# A nanobody against a bacterial STAS domain

The starting design was a 125-residue nanobody that sat across the N-terminal strand and a neighbouring helix of its target, a bacterial STAS domain-containing protein. Both chains are numbered sequentially, without antibody-specific numbering.

Target: MQKYQLPHHLTFNNIKVVYQEVVALIHQGDALEISFDYIDTPNTLCSAFILACIKVSKAHHKKIFFVHVPKGVFVLLEHQDLISVVEGYCS

Starting nanobody: QVQLVESGGGLVQAGGSLRLSCAASGRTFPIYAMGWFRQAPGKEREFVAAISSDAPDIYYADSVKGRFTISRDNAKNTVYLQMNSLKPEDTAVYYCAATPLVGGRIDDEGYVPYWGQGTQVTVSS

Structure prediction before any mutation:
């Protein structure tokens, strides 16, 4: 299984490149694991990124998993009423 | 897609030097970190050296520090490994590796999506 390590924070400066890198990896294999181990400062780009990746993976019939997602990201998802959308993708 | 082409491998006597090169090509995906792994017969592939696009982030395995030097030419998307003071235990297939700088780890092969086919380095006693 291919793995991808997110940088310490997602910003407006890096999010497009991060997304492009992830999309390329989604197309390369059957499954992709995305690690939040380095994420220090959760923000709304984190939740938006997760949702965008799920949408692309579904469109191309690929599996995607998010690991070590910090509590702050789940708090953001809860405030946005999106927890049910990410169920089964996070561990 | 990224293609990696290694060159510069060969046979050399102990104490000698070799310079490996790896050229990266591809249009859909920028490459921000490049490096080298090696695999000796009957052993697992191990990390050797890595360099980010934004030097000075350079990393070496302990076994090669002081003997090997990694460098890159960003205009050519090429990484070089200068191997000096070679020892028989450096004998291996050397693999070029590349990973997204923003979302990658070069020192853990589980996070490396792009590999060359390898170049043989043989160091005789």
């Amino acid at each position: 299984m291919q793995k991808y390590q997110l940088p310490h924070h997602l910003t407006f400066n890096n999010i497009k490149v991060v997304y492009q890198e992830v999309v390329a990896l989604i197309h390369q294999g059957d499954a992709l694991e995305i690690s939040f181990d380095y994420i220090d400062t959760p923000n709304t780009l984190c939740s938006a990124f997760i949702l965008a990746c799920i949408k692309v993976s579904k469109a191309h019939h690929k599996k995607i998993f998010f690991v070590h997602v910090p509590k702050g990201v789940f708090v953001l998802l809860e405030h946005q009423d999106l927890i049910s959308v990410v169920e089964g993708y996070c561990s | 897609q990224v293609q990696l082409v290694e060159s510069g491998g060969g046979l050399v006597q102990a104490g000698g030097s070799l310079r490996l090169s790896c050229a990266a090509s591809g249009r859909t995906f920028p490459i921000y970190a490049m490096g080298w792994f090696r695999q000796a017969p009957g052993k697992e592939r191990e990390f050797v050296a890595a360099i980010s696009s934004d030097a000075p982030d350079i990393y070496y395995a302990d076994s090669v520090k002081g003997r090997f030097t990694i460098s890159r030419d960003n205009a050519k998307n090429t990484v070089y490994l200068q191997m000096n003071s070679l020892k028989p235990e450096d004998t291996a297939v050397y693999y070029c590796a590349a990973t997204p700088l923003v979302g990658g780890r070069i020192d853990d092969e589980g996070y490396v999506p792009y590999w060359g086919q390898g170049t043989q380095v043989t160091v005789s006693s």

All structures here were predicted, and the changes in binding were computed from those interfaces rather than measured.

CDR3 supplied most of the contact. Its Tyr111 lay along target Lys3, Tyr4 and Gln5, with Arg105 also against that glutamine. Pro100 and the Gly103 backbone met target Tyr4 and Glu21, Val102 rested on target Pro7, Asn14 and Val18, and Pro113 on target Leu25. From CDR1, Phe29 covered target Gln20, Glu21 and Ala24, while Tyr32 leaned on target Val17. Each round made replacements in the running best, initially this design.

## CDR3 along the N-terminal strand

In round 1, aspartate in place of Arg105 and asparagine in place of Tyr111 were predicted to destabilize the complex severely. No reliable pose emerged. Both original side chains had lain against target Gln5, and shorter ones may have failed to reach the strand.

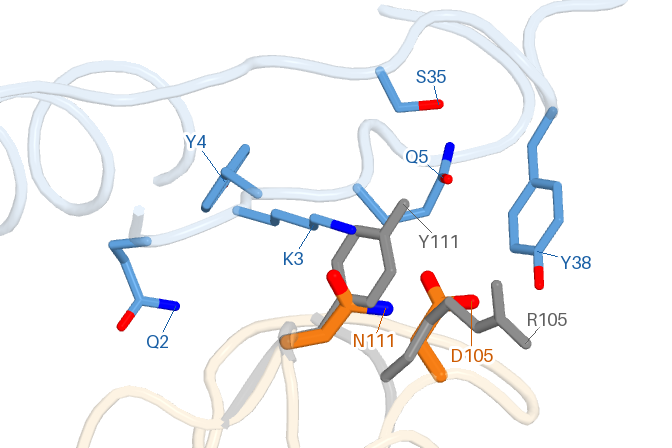
Asp105 and Asn111, overlaid on the earlier pose near target Lys3, Tyr4 and Gln5, with old side chains gray, new ones orange and target residues blue. Only one of the repeated predictions is pictured each time, with dashes for its possible hydrogen bonds; the text follows the consensus of the predictions, so the two can differ.

Round 2 put asparagine in place of Arg105 and alanine in place of Gly110, and the variant was predicted to bind much more weakly. Its placement was uncertain. The arginine's reach to target Gln5 could have mattered, as could a methyl added where glycine had grazed target Gln2 and Lys3.

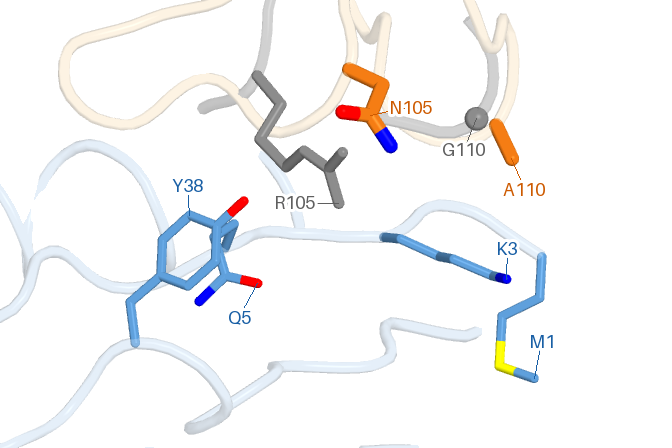
Asn105 and Ala110 with target Met1, Lys3, Gln5 and Tyr38.

Phenylalanine in place of Tyr111, alone in round 3, was predicted to weaken binding. The ring that had covered target Lys3 through Gln5 lost only its hydroxyl, yet the model could not settle on a pose. The contacts did not explain why.

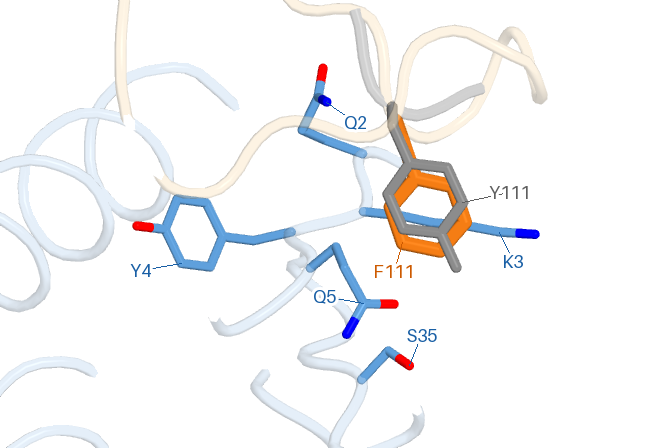
Phenylalanine replacing Tyr111 beside target Lys3, Tyr4 and Gln5.

Round 4 combined phenylalanine in place of Tyr32 with arginine in place of Tyr111, and the complex was predicted to be far less stable. Without a trustworthy pose, I could only suspect that a flexible, positive side chain was a poor substitute for a ring beside target Lys3.

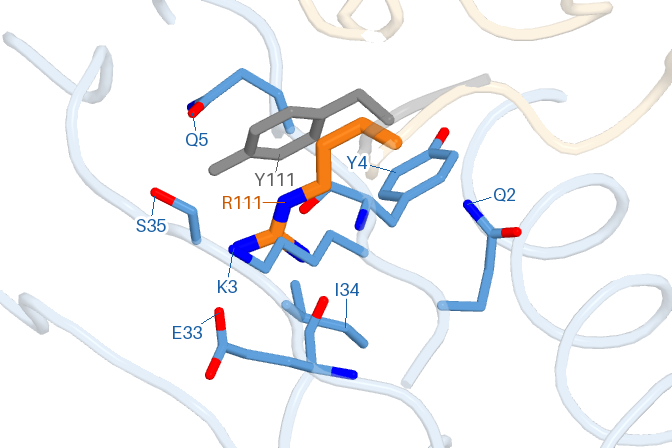
Arginine replacing Tyr111, overlaid on the earlier pose near target Lys3, Tyr4 and Gln5.

## CDR1 at the helix and the flanks of CDR3

With asparagine in place of Tyr32 and valine in place of Gly110, round 5 was predicted to bind more weakly. Val110 packed against target Lys3, but Asn32 did not keep the tyrosine's contact with target Val17. The nanobody shifted: Leu101 reached target Glu21 and Arg105 hydrogen-bonded to target Gln5, while Pro100 left target Glu21 and Pro113 left target Leu25. The gains apparently did not cover the losses.

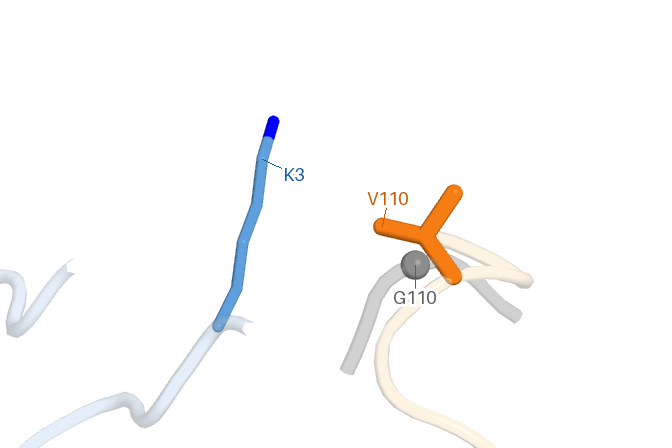
Valine replacing Gly110 beside target Lys3.

Round 6 tried serine in place of Gly110, which was predicted to destabilize the complex. The pose was unresolved. Since glycine had scarcely met the target, its value may have lain in the backbone freedom it gave the loop.

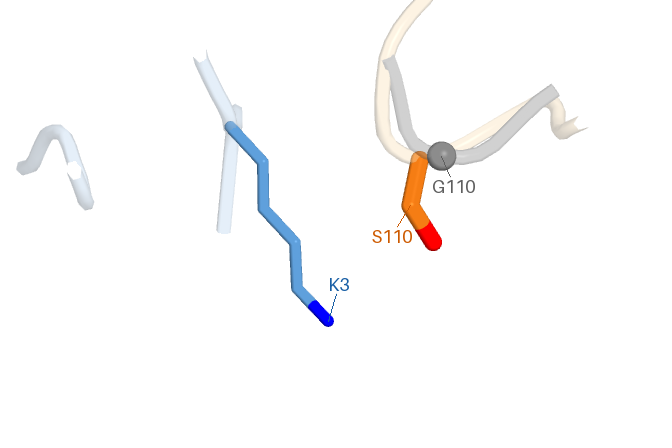
Serine replacing Gly110 beside target Lys3.

Tryptophan in place of Tyr32 gave weaker predicted binding in round 7. A larger ring might have offered target Val17 more surface, but there was no dependable pose to show how it fitted.

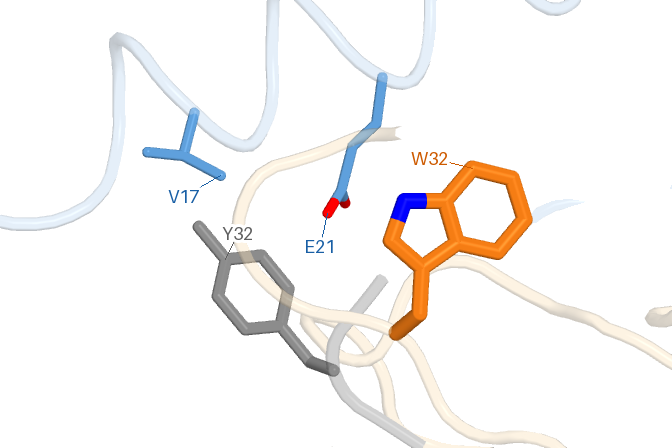
Tryptophan replacing Tyr32 near target Val17 and Glu21.

In round 8, valine in place of Pro100 and phenylalanine in place of Tyr111 were predicted to weaken binding greatly, leaving no convincing pose. The drop exceeded that for Phe111 alone, suggesting that the proline contributed, either by packing against target Tyr4 and Glu21 or by stiffening CDR3.

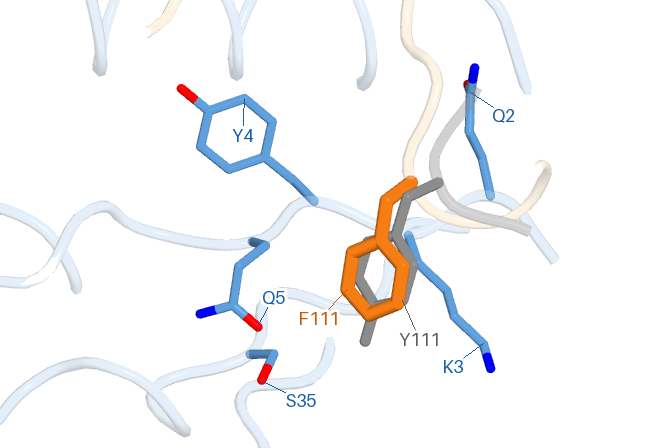
Phenylalanine replacing Tyr111 along target Gln2 through Gln5.

Round 9 brought glutamate in place of both Tyr32 and Gly104, and was predicted to destabilize the complex strongly. The model could not place it reliably. One charge replaced the ring on target Val17, possibly repelling nearby target Glu21, and the other went where glycine had brushed target Gln5.

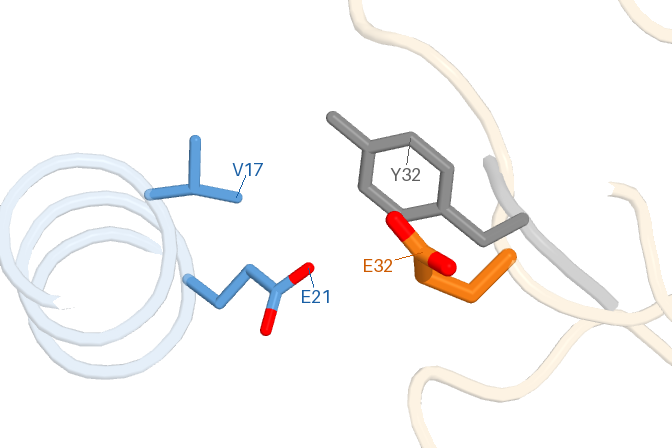
Glutamate replacing Tyr32, overlaid on the earlier pose near target Val17 and Glu21.

The round 10 variant, with isoleucine in place of Pro30, was predicted to bind more weakly. Its pose was doubtful. The proline had only skimmed target Glu21, so a change in CDR1's shape seemed likelier than a lost contact.

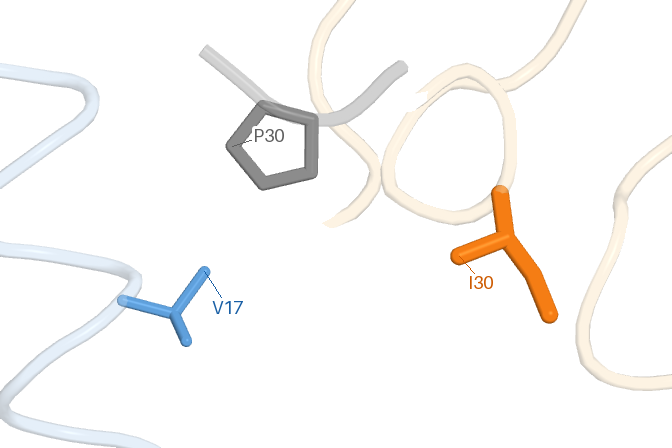
Isoleucine replacing Pro30, overlaid on the earlier pose near target Val17.

Isoleucine in place of Tyr111, in round 11, was predicted to make binding much weaker. No firm pose was found, but the larger penalty than with phenylalanine suggested that the surface of target Lys3, Tyr4 and Gln5 preferred a flat ring to a branched hydrophobic group.

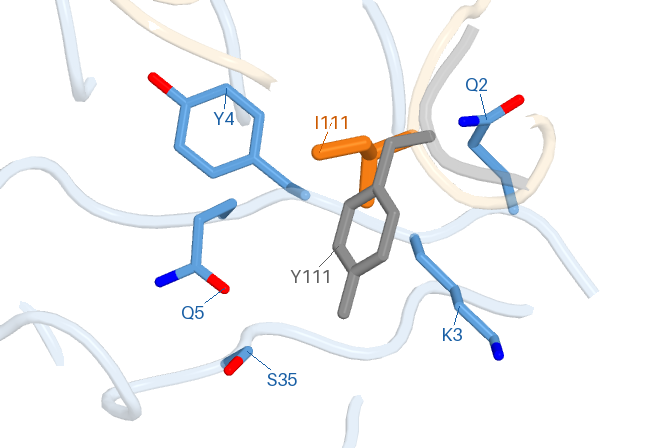
Isoleucine replacing Tyr111, overlaid on the earlier pose near target Lys3, Tyr4 and Gln5.

## The loops between strand and helix

Round 12 put isoleucine in place of Val102, and the nanobody was predicted to bind much more tightly. The residue kept target Pro7 and Val18, exchanged target Asn14 for Val17, and gained a backbone hydrogen bond to target Glu21. One extra carbon probably filled this nonpolar patch better and helped seat the backbone. This became the running best.

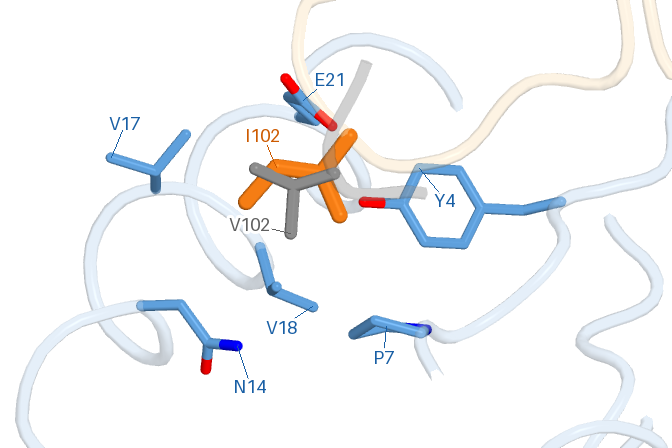
Isoleucine replacing Val102 among target Pro7, Asn14, Val17, Val18 and Glu21.

On that Ile102 background, round 13 added tryptophan in place of Tyr111 and histidine in place of Tyr114, which were predicted to destabilize the complex greatly. The pose became uncertain. Tyr114 had made only glancing contact with target Leu25 and Gln28, so I suspected the bulkier ring on the strand, though the effects were not separated.

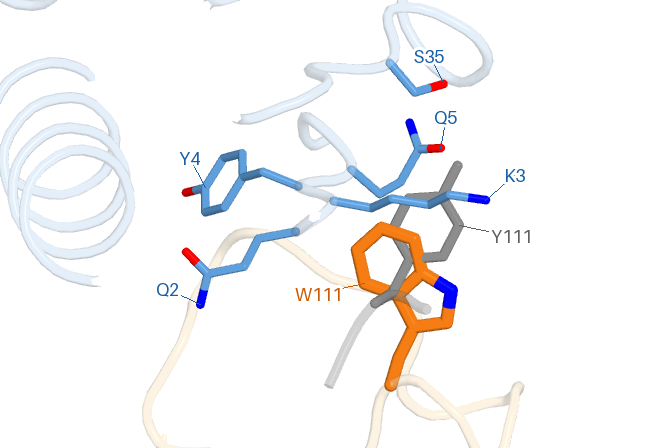
Tryptophan replacing Tyr111 beside target Lys3, Tyr4 and Gln5.

Arginine in place of Phe29, with tryptophan in place of Tyr111, was predicted to bind far more weakly in round 14. Again there was no credible pose. Phe29 had rested on target Glu21 and Ala24, and losing it may have contributed, although the tryptophan was common to both this round and the previous one.

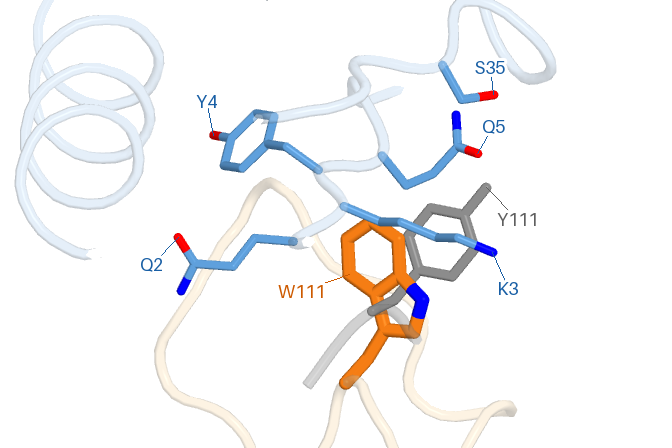
Tryptophan replacing Tyr111 near target Gln2 through Gln5 and Ser35.

Round 15 used valine in place of Leu101 and arginine in place of Gly103, and predicted stability fell sharply. Both original residues had hydrogen-bonded to target Glu21 through their backbones, and Gly103 had also paired with the backbone of target Gln5. The variant could not be placed with confidence, perhaps because arginine crowded so close an approach.

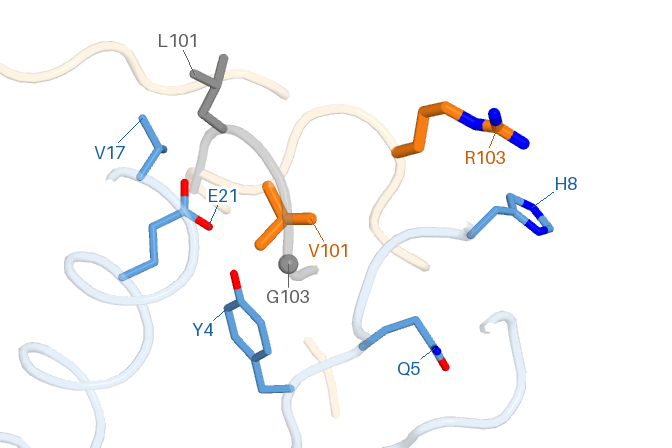
Val101 and Arg103, overlaid on the earlier pose near target Tyr4, Gln5 and Glu21.

In round 16, glutamine in place of Tyr32 and phenylalanine in place of Tyr111 were predicted to stabilize the complex. Position 32 had no persistent target contact on this background, before or after. Phe111 kept target Lys3, Tyr4 and Gln5 and added target Ser35. As the pose shifted, Leu101 packed against target Tyr4 and Glu21, and Ile102 against that same glutamate. Phe29 left target Glu21 and Ala24, and Pro100 also left the glutamate.

Phenylalanine alone had been unfavourable in round 3, so its effect seemed to depend on Ile102, Gln32 or both. Neither new replacement could take the credit alone, and both were carried into the running best.

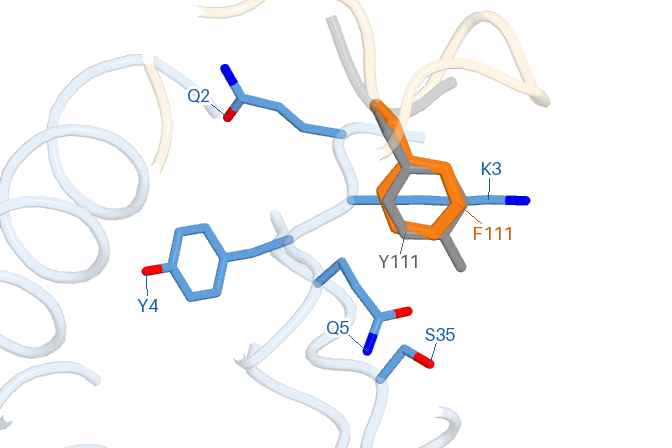
Phenylalanine replacing Tyr111 with target Lys3, Tyr4, Gln5 and Ser35.

Glutamine in place of Gly103 was predicted to weaken binding greatly in round 17. Glycine had only lightly touched target Gln5, Leu6, Pro7 and Tyr38, whereas glutamine packed against target Tyr4, Pro7 and Glu21 and hydrogen-bonded to the glutamate through its backbone. But the pose moved. Leu101 gained target Leu25, Ile102 target Val17, and Gly110 a backbone hydrogen bond to target Gln2. Meanwhile Ile102 lost its packing on target Pro7 and Glu21, and Arg105 its hydrogen bond to target Gln5. The added side chain seemed to make its contacts at its neighbours' expense.

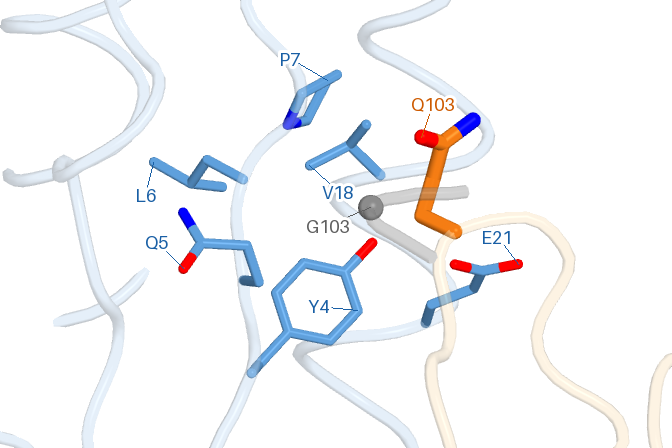
Glutamine replacing Gly103 among target Tyr4, Gln5, Pro7 and Glu21.

## The resulting interface

The best design overall came from round 16 and carried Gln32, Ile102 and Phe111. It was predicted to bind much more tightly than the start, with a confidently modelled interface.

Final nanobody: QVQLVESGGGLVQAGGSLRLSCAASGRTFPIQAMGWFRQAPGKEREFVAAISSDAPDIYYADSVKGRFTISRDNAKNTVYLQMNSLKPEDTAVYYCAATPLIGGRIDDEGFVPYWGQGTQVTVSS

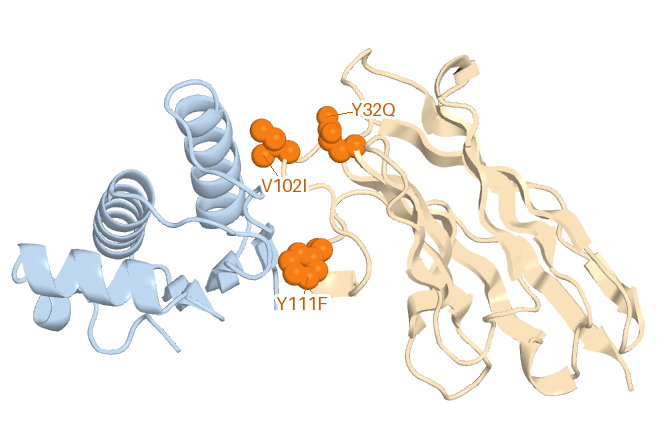
The final complex, with the target pale blue, the nanobody pale orange and the changed side chains as orange spheres.

The predictions favoured an interface carried by CDR3. Between strand and helix, they favoured aliphatic side chains: Leu101 against target Tyr4 and Glu21, and above all Ile102 against target Pro7 and Glu21, with a backbone hydrogen bond to the glutamate. Along the strand, they favoured a single aromatic ring at binder position 111, with phenylalanine preferred only alongside Ile102 and Gln32.

Polar contacts completed the modelled site. Arg105 hydrogen-bonded to target Gln5, packed against target Tyr38 and formed a salt bridge with target Asp37. Asp108, never varied, formed a salt bridge with target Lys3, whose backbone paired with that of Gly110.

The predictions argued against adding side chains at binder Gly103 or Gly110 and against replacing Pro30 or Pro100. Shortening Arg105, or putting a charged, small polar or double-ring residue at position 111, also looked unfavourable, though those were tried only in pairs. New contacts were not enough when they displaced the rest of the loop.